# Editing a minibinder against an alpha-ribazole phosphatase family protein

The target is an alpha-ribazole phosphatase family protein from a Bacteroidales bacterium, or possibly one domain of it: MDEFLCLVRHTRTAMSEGICYGQTDTDVADTFCSEYPAVVSQLEGMEFDLVYSSPLKRCLRLAELFSNNVLPDSRLLEVNFGHWEGVRWDDIFGSPDGKKWFSDYISMRCPGGESFIDLQQRAWSFLQDISGKGKRILAVTHAGLMRAMLVRLGLEEADTVFGKKIPFGGVVMLEKTPGGYICQTKLEPR

The starting binder has 64 residues: MRRPTAAEIEAGHELYQRTMRALENGGSAAELRRLREEVASKGHHPYSSDDEIEALERRLEELA

Computed backbone of the complex, before any changes:
């Protein structure tokens, strides 16, 4: 039986430009009401059996447009940047620890935080738990988690997935078949 | 994306700084488009480059 998993990246955030945030609970930008209609339009005509969301405000705001019974799940959180949460990217990029991390961000954890491999592991745990729970499932999440899920499923490569665009409010449609997952969305180069 | 050299990491940091200054100081459409292409091709800052490209594209739309 074919199942559909629709992934949606939250809309723009209220965070100041240049600040590193992952699990910092910043809310949606004041432009949210002008942004969410495009997401609703992309999902027009779909009914979802279950709606999951990252527990962060920016994801919950969007998810609540699609269900009165949103299911928060911490496995859908963005990467935990650890000690870098709230720090300017310019300071991270200029630091020895930042430069070291940029040389191998797939395998290396942020200080006190997560690696891209850690994201893949919790994305897989989520996928395993939702298997068979419904025919159409919506998950509102973050770009890093979406990339990690696509790589874990063999639908993208870690070496190239960050060269693909996942815009704010972007939708990725996955179909679960007996042969595995198929990505129905063509990701554009960034 | 292959693992960047130390020189490429330094160049990426310099590109980030040029991008942020252009966004703050009101760079021309031509400058912003060049920066957008540079960030897309040379950016090895996996999480921050999305936001940089989004900001550049938004500014270019405002200038159109």
């Amino acid at each position: 039986m074919d199942e559909f998993l629709c992934l949606v990246r939250h809309t723009r955030t209220a965070m100041s430009e240049g600040i590193c945030y992952g699990q910092t609970d910043t809310d949606v930008a004041d432009t949210f009401c002008s942004e969410y209609p495009a997401v609703v339009s992309q999902l027009e005509g779909m009914e979802f059996d279950l709606v999951y969301s990252s527990p962060l405000k920016r994801c919950l705001r969007l998810a609540e447009l699609f269900s009165n019974n949103v299911l928060p799940d911490s496995r859908l959180l963005e990467v935990n940047f650890g000690h870098w949460e709230g720090v300017r990217w310019d300071d991270i990029f200029g630091s020895p620890d930042g430069k070291k991390w940029f040389s191998d961000y797939i395998s290396m954890r942020c200080p006190g935080g997560e690696s891209f491999i850690d994201l893949q592991q919790r994305a897989w745990s989520f996928l395993q738990d939702i298997s068979g729970k419904g025919k159409r499932i919506l998950a509102v999440t973050h770009a890093g988690l979406m990339r990690a899920m696509l790589v874990r499923l063999g639908l993208e490569e870690a070496d190239t997935v960050f060269g693909k665009k996942i815009p704010f409010g972007g939708v990725v449609m996955l179909e679960k078949t007996p042969g595995g997952y198929i990505c129905q969305t063509k990701l554009e180069p960034r | 994306m292959r693992r960047p050299t130390a020189a490429e990491i330094e160049a990426g940091h310099e590109l980030y700084q040029r991008t942020m200054r252009a966004l703050e100081n009101g760079g021309s459409a031509a400058e912003l488009r060049r920066l957008r292409e540079e960030v897309a091709s040379k950016g090895h800052h996996p999480y921050s480059s999305d936001d940089e490209i989004e900001a550049l594209e938004r500014r270019l739309e405002e200038l159109a």

The site includes a hydrophobic pocket lined by the target's Val79, Phe81, Trp89, Trp101 and Phe162, with Phe93, Phe102 and Tyr105 nearby. Charged target residues lie around it, including Arg9, Arg12, Glu17, Asp90, Arg147, Lys165 and Arg190. The binder sets the start of helix 3 against the pocket, while helix 1 runs past target Asp90 and Phe93.

Nothing here is measured in a lab: both the structures and the effects of the edits are computed. Each variant is made from the incumbent, the best design so far, and compared with it.

## Tyr16→Ile + Tyr47→His + Ser48→Met + Glu54→Ser

According to the prediction, this variant binds the target far worse than the incumbent. In the starting binder, Tyr16 on helix 1 lies against target Trp89, Asp90 and Phe93. On helix 3, Tyr47 occupies the pocket, Ser48 touches target Trp89 and Glu54 meets target Phe168.

The variant cannot be placed reliably, so its contacts are unknown. A smaller, more polar histidine may suit the pocket poorly, but any of the edits could be responsible. None is kept.

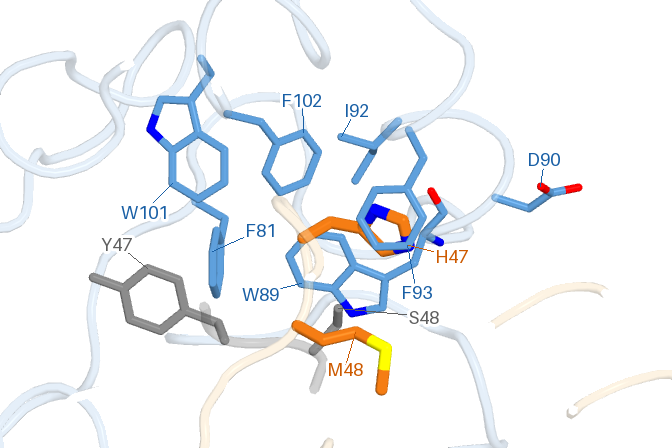
Tyr47→His and Ser48→Met are laid onto the earlier pose near target Phe81, Trp89 and Phe93, with old side chains gray, new ones orange and target residues blue. These views use one predicted model apiece and draw its polar contacts as dashes; some don't hold up in repeat predictions, and the text doesn't count them.

## Arg3→Glu + Arg36→Ala

Once these edits are made, the modelled interaction is undermined. Binder Arg3, in the opening loop, only grazes target Ser103, whereas glutamate sits near the like charge of target Asp104. On helix 2, Arg36 hydrogen-bonds to the backbone of target Arg190, while alanine finds no lasting partner.

Helix 3 gains some contacts but loses its packing against target Trp89 and its salt bridge to target Lys165. Either edit could explain the decline, and both are dropped.

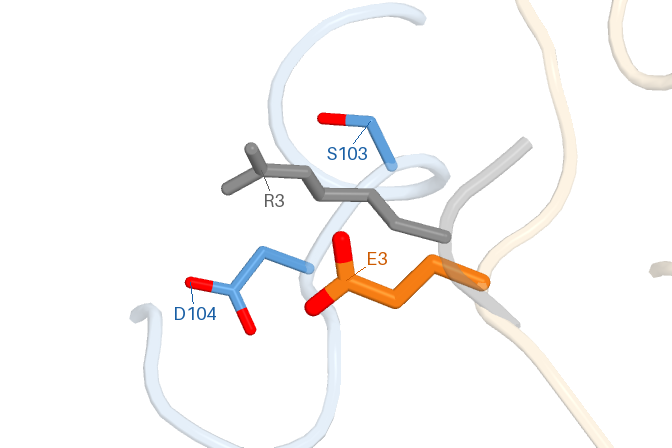
Arg3→Glu is shown beside target Ser103 and Asp104.

## Glu57→Asp

The sequence containing Glu57→Asp is predicted to bind with about unchanged tightness. Glu57, on helix 3, forms a salt bridge with target Lys165, which the shorter aspartate hardly reaches. Binder Ile53 also leaves target Arg190. The bridge seems to contribute little, and the incumbent stays.

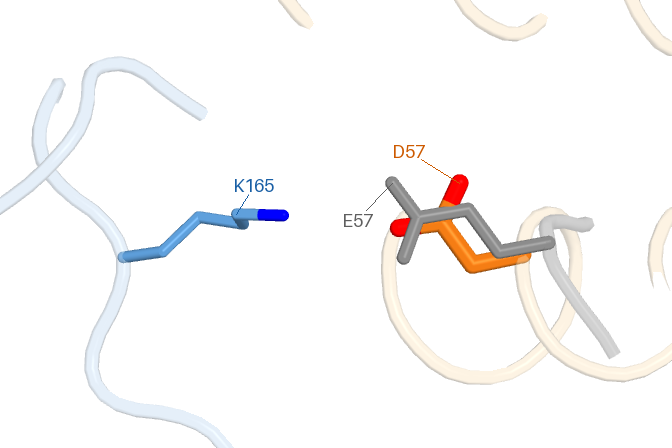
Glu57→Asp is shown with target Lys165.

## Arg58→Tyr

For Arg58→Tyr, computed binding is roughly steady. On helix 3, Arg58 pairs with target Glu17 but also lies against the like-charged target Arg12. Tyrosine keeps the Arg12 contact without either charge interaction, so lost attraction and relieved repulsion may cancel. Binder Asp51 also loses its salt bridge to target Arg9. The edit is not kept.

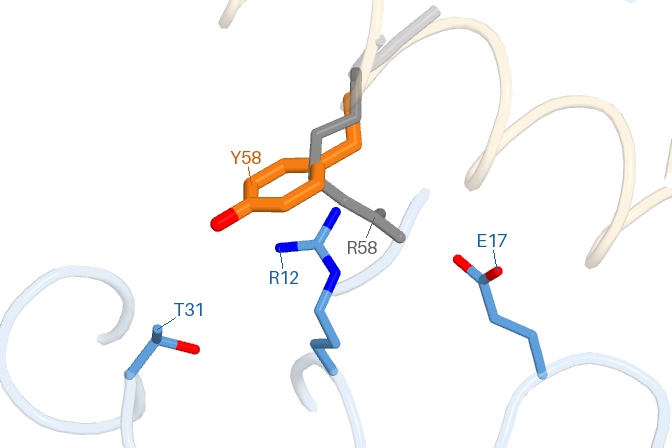
Arg58→Tyr appears with target Arg12, Glu17 and Thr31.

## Ala40→Phe

The Ala40→Phe variant is expected to show weaker binding than the incumbent. Both side chains rest against target Arg190 from helix 2, but with phenylalanine, binder Arg36 and Gly43 lose their hydrogen bonds to that residue. The bulky ring may disturb the local fit, despite a new contact there from binder Ser49. Alanine stays.

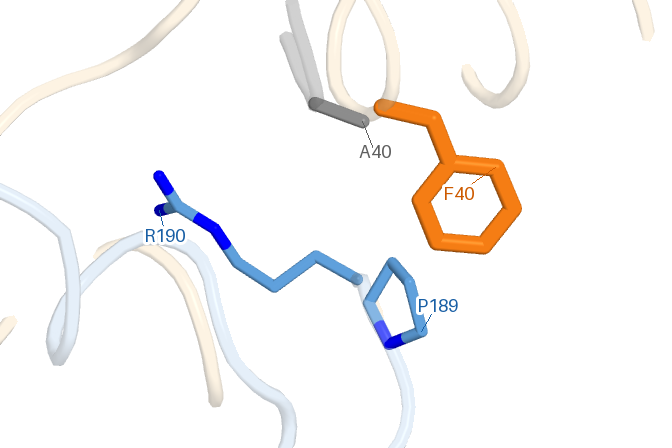
Ala40→Phe is drawn next to target Pro189 and Arg190.

## Met1→Phe

According to the prediction, this variant binds much as the incumbent does. The binder's terminal methionine touches target Tyr105 and Asp159, with a backbone hydrogen bond to the latter. Phenylalanine instead lies along target Asp104, Tyr105 and Ile106. This looks like an even trade, and it is not carried forward.

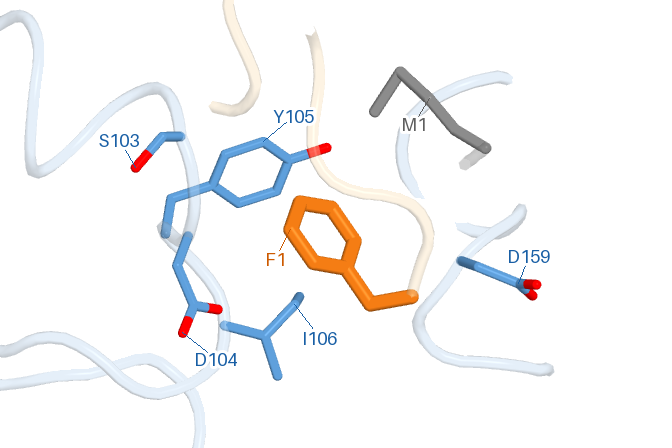
Met1→Phe is shown near target Asp104, Tyr105, Ile106 and Asp159, with the old binder laid onto the new pose.

## Asp51→His

Once Asp51→His is made, the predicted interaction is strengthened. Asp51, on helix 3, forms a salt bridge with target Arg9. Histidine packs against target Tyr21 instead, and binder Glu54 takes over the pairing with Arg9. The likely benefit is an added ring contact while the target's charge stays satisfied. This variant becomes the incumbent.

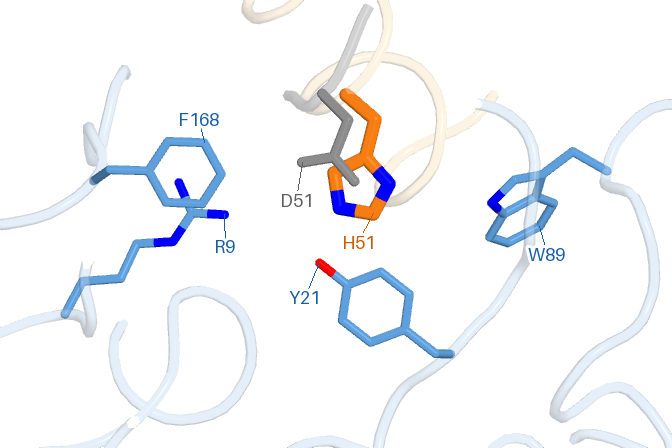
Asp51→His appears among target Arg9, Tyr21, Trp89 and Phe168.

## Tyr16→His + His45→Gln

The sequence containing this pair binds more tightly in the prediction. Binder His16 meets target Trp89, Asp90 and Phe93, just as tyrosine does. In the loop before helix 3, Gln45 keeps histidine's contact with target Phe93 but gives up Phe102.

Elsewhere, binder Ala55 reaches target Glu17, while binder Glu10 and Gly43 lose their links to target Lys99 and Arg190, respectively. These contacts do not explain the gain, and neither edit can be credited alone. Both enter the incumbent.

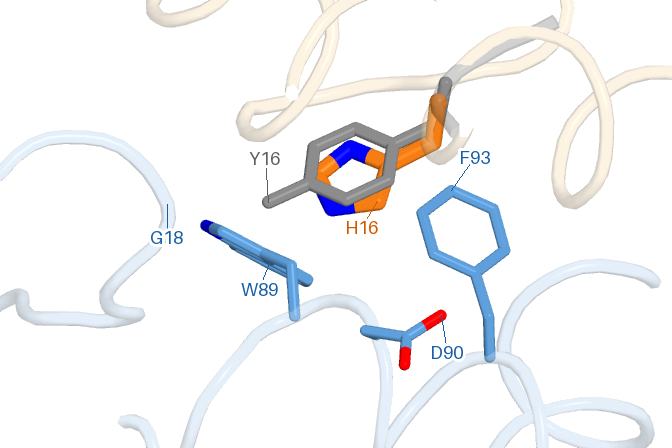
Tyr16→His is shown with target Gly18, Trp89, Asp90 and Phe93.

## Pro4→Val

For Pro4→Val, modelled binding is essentially steady. Both residues touch target Ser103 from the opening loop. Valine, which has the backbone NH that proline lacks, adds a backbone hydrogen bond to it. Binder Arg3 and Pro46 lose contact with target Asp104 and Phe102, respectively, perhaps offsetting that bond. Proline stays.

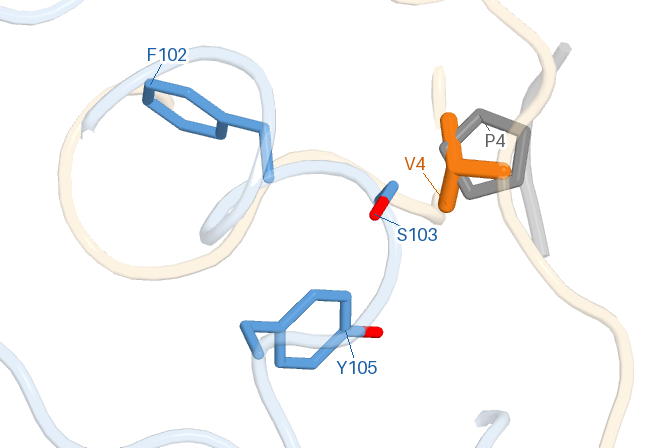
Pro4→Val is drawn beside target Phe102, Ser103 and Tyr105.

## Ile9→Gly + Arg36→Lys

This variant is expected to bind more weakly than the incumbent. Ile9, on helix 1, nestles against target Lys99, Phe102 and Ser103, and binder Arg36 bonds to the backbone of target Arg190. Neither replacement holds a consistent contact. Glycine removes hydrophobic surface and may loosen the helix, but its effect cannot be separated from the lysine's. Both are dropped.

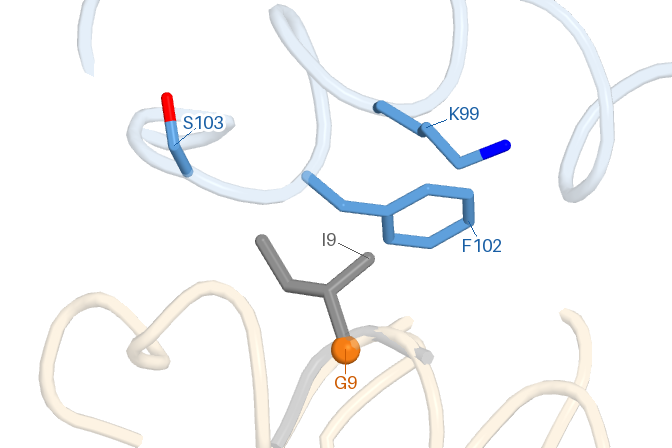
Ile9→Gly is shown with target Lys99, Phe102 and Ser103.

## Glu57→Arg

According to the prediction, the Glu57→Arg variant binds worse than the incumbent. The salt bridge to target Lys165 gives way to neighbouring positive charges, and binder Arg36 loses its bond to target Arg190. Since aspartate gives up the same bridge without evident cost, repulsion or arginine's bulk is a likelier cause than the missing bridge. Glutamate stays.

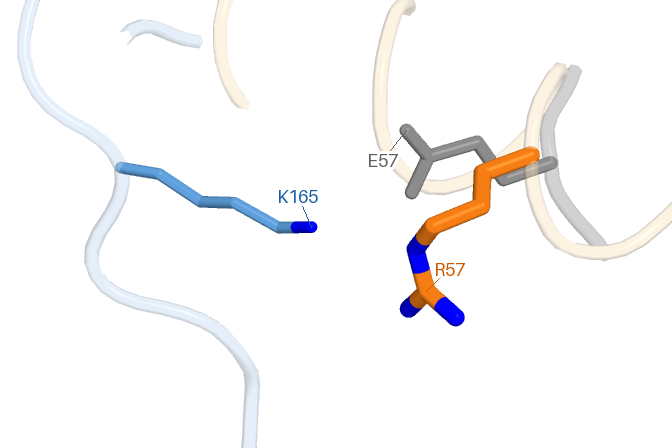
Glu57→Arg appears beside target Lys165.

## His13→Asn + Arg36→Gln + Tyr47→Phe + His51→Val

Once these edits are made, the computed interaction is severely undermined. In the incumbent, His13 on helix 1 hydrogen-bonds to target Asp90 and touches target Phe93. Binder Arg36 bonds to target Arg190, binder Tyr47 sits in the pocket, and binder His51 meets target Tyr21.

No trustworthy pose emerges for the variant. With several parts of the interface altered together, the loss cannot be assigned to tyrosine's missing hydroxyl or any other single change. The incumbent stands.

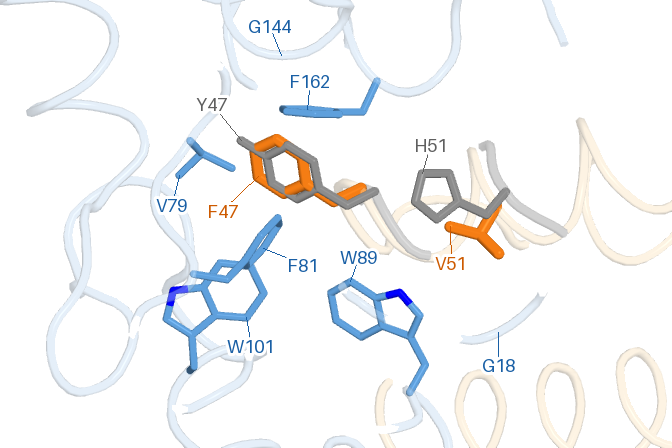
Tyr47→Phe and His51→Val are shown with target Val79, Phe81, Trp89, Trp101 and Phe162.

## His44→Val + Pro46→Ser + Tyr47→Trp + Ser48→Ala

The sequence containing these edits is predicted to bind more tightly. Binder Trp47 retains tyrosine's pocket contacts, extends to target Tyr105, Phe116, Leu119 and Gly144, and hydrogen-bonds to target Glu78. Its indole offers both a larger hydrophobic face and an NH donor.

In the preceding loop, Val44 settles against target Phe102, which histidine only brushes. Binder Ser46 keeps proline's contacts with target Trp101, Phe102 and Tyr105, while binder Gln45 takes over target Phe162. Binder Ala48 adds target Phe102 to serine's partners, Trp89 and Phe93.

Fuller occupation of the pocket is a plausible reason, though this variant does not isolate it. All four edits join the incumbent.

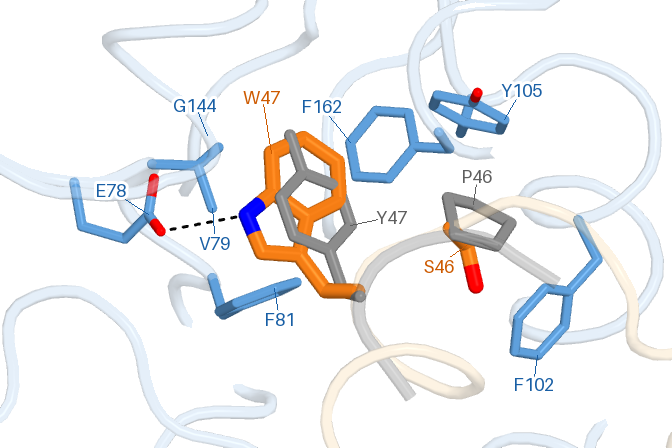
Tyr47→Trp and Pro46→Ser appear among target Glu78, Val79, Phe81, Phe102, Tyr105 and Phe162.

## Trp47→Leu

For Trp47→Leu, predicted binding is far lower. Leucine reaches only target Val79, Phe81 and Phe162, losing the rest of the pocket and the hydrogen bond to target Glu78. Binder His16 also parts from target Trp89. This single edit suggests that hydrophobicity alone is insufficient, and that the indole's size, shape or donor matters. Tryptophan stays.

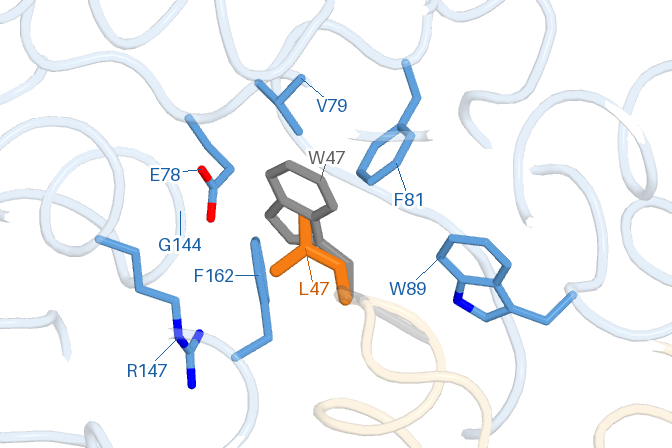
Trp47→Leu is drawn with target Glu78, Val79, Phe81, Trp89 and Phe162.

## Gln17→Arg

The Gln17→Arg variant is expected to show binding on par with the incumbent. On helix 1, glutamine's hydrogen bond to target Asp90 becomes a salt bridge, while binder Arg36 loses its bond to target Arg190. Either polar partner seems to serve Asp90, and the edit is not kept.

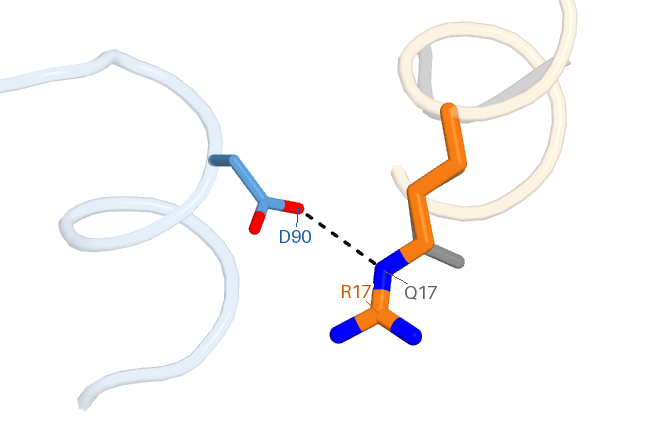
Gln17→Arg is shown beside target Asp90.

## The resulting design

The best design carries Tyr16→His + His44→Val + His45→Gln + Pro46→Ser + Tyr47→Trp + Ser48→Ala + Asp51→His. It is predicted to bind far better than the start, and its interface is modelled with confidence.

Its sequence is: MRRPTAAEIEAGHELHQRTMRALENGGSAAELRRLREEVASKGVQSWASDHEIEALERRLEELA

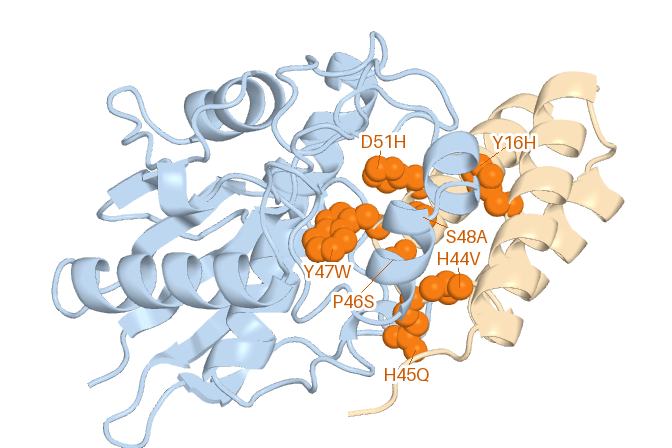
The whole final complex has the target in pale blue and the binder in pale orange, with side chains that differ from the start as orange spheres.

## What this target wants from a binder

The predictions favor a large aromatic residue at binder position 47, best of all tryptophan among those tried, filling the pocket and bonding to target Glu78. Compact Val44, Ser46 and Ala48 accompany it, though they are supported only as a group. Histidine is favored over aspartate at 51, against target Tyr21, with binder Glu54 pairing with target Arg9. Binder His16 and Gln45 are favored as a pair.

The favored design also keeps hydrophobic Ile9 against target Phe102, polar His13 and Gln17 toward target Asp90, and acidic Asp50 and Glu57 toward target Arg147 and Lys165. Keeping binder Arg36 is prudent, since every variant replacing it fares worse, although always alongside other edits.

The predictions disfavor leucine at 47, a bulky ring at 40 and arginine at 57, facing target Lys165. They tolerate the edits tried at 1, 4, 17 and 58, where a new contact does not by itself improve computed binding.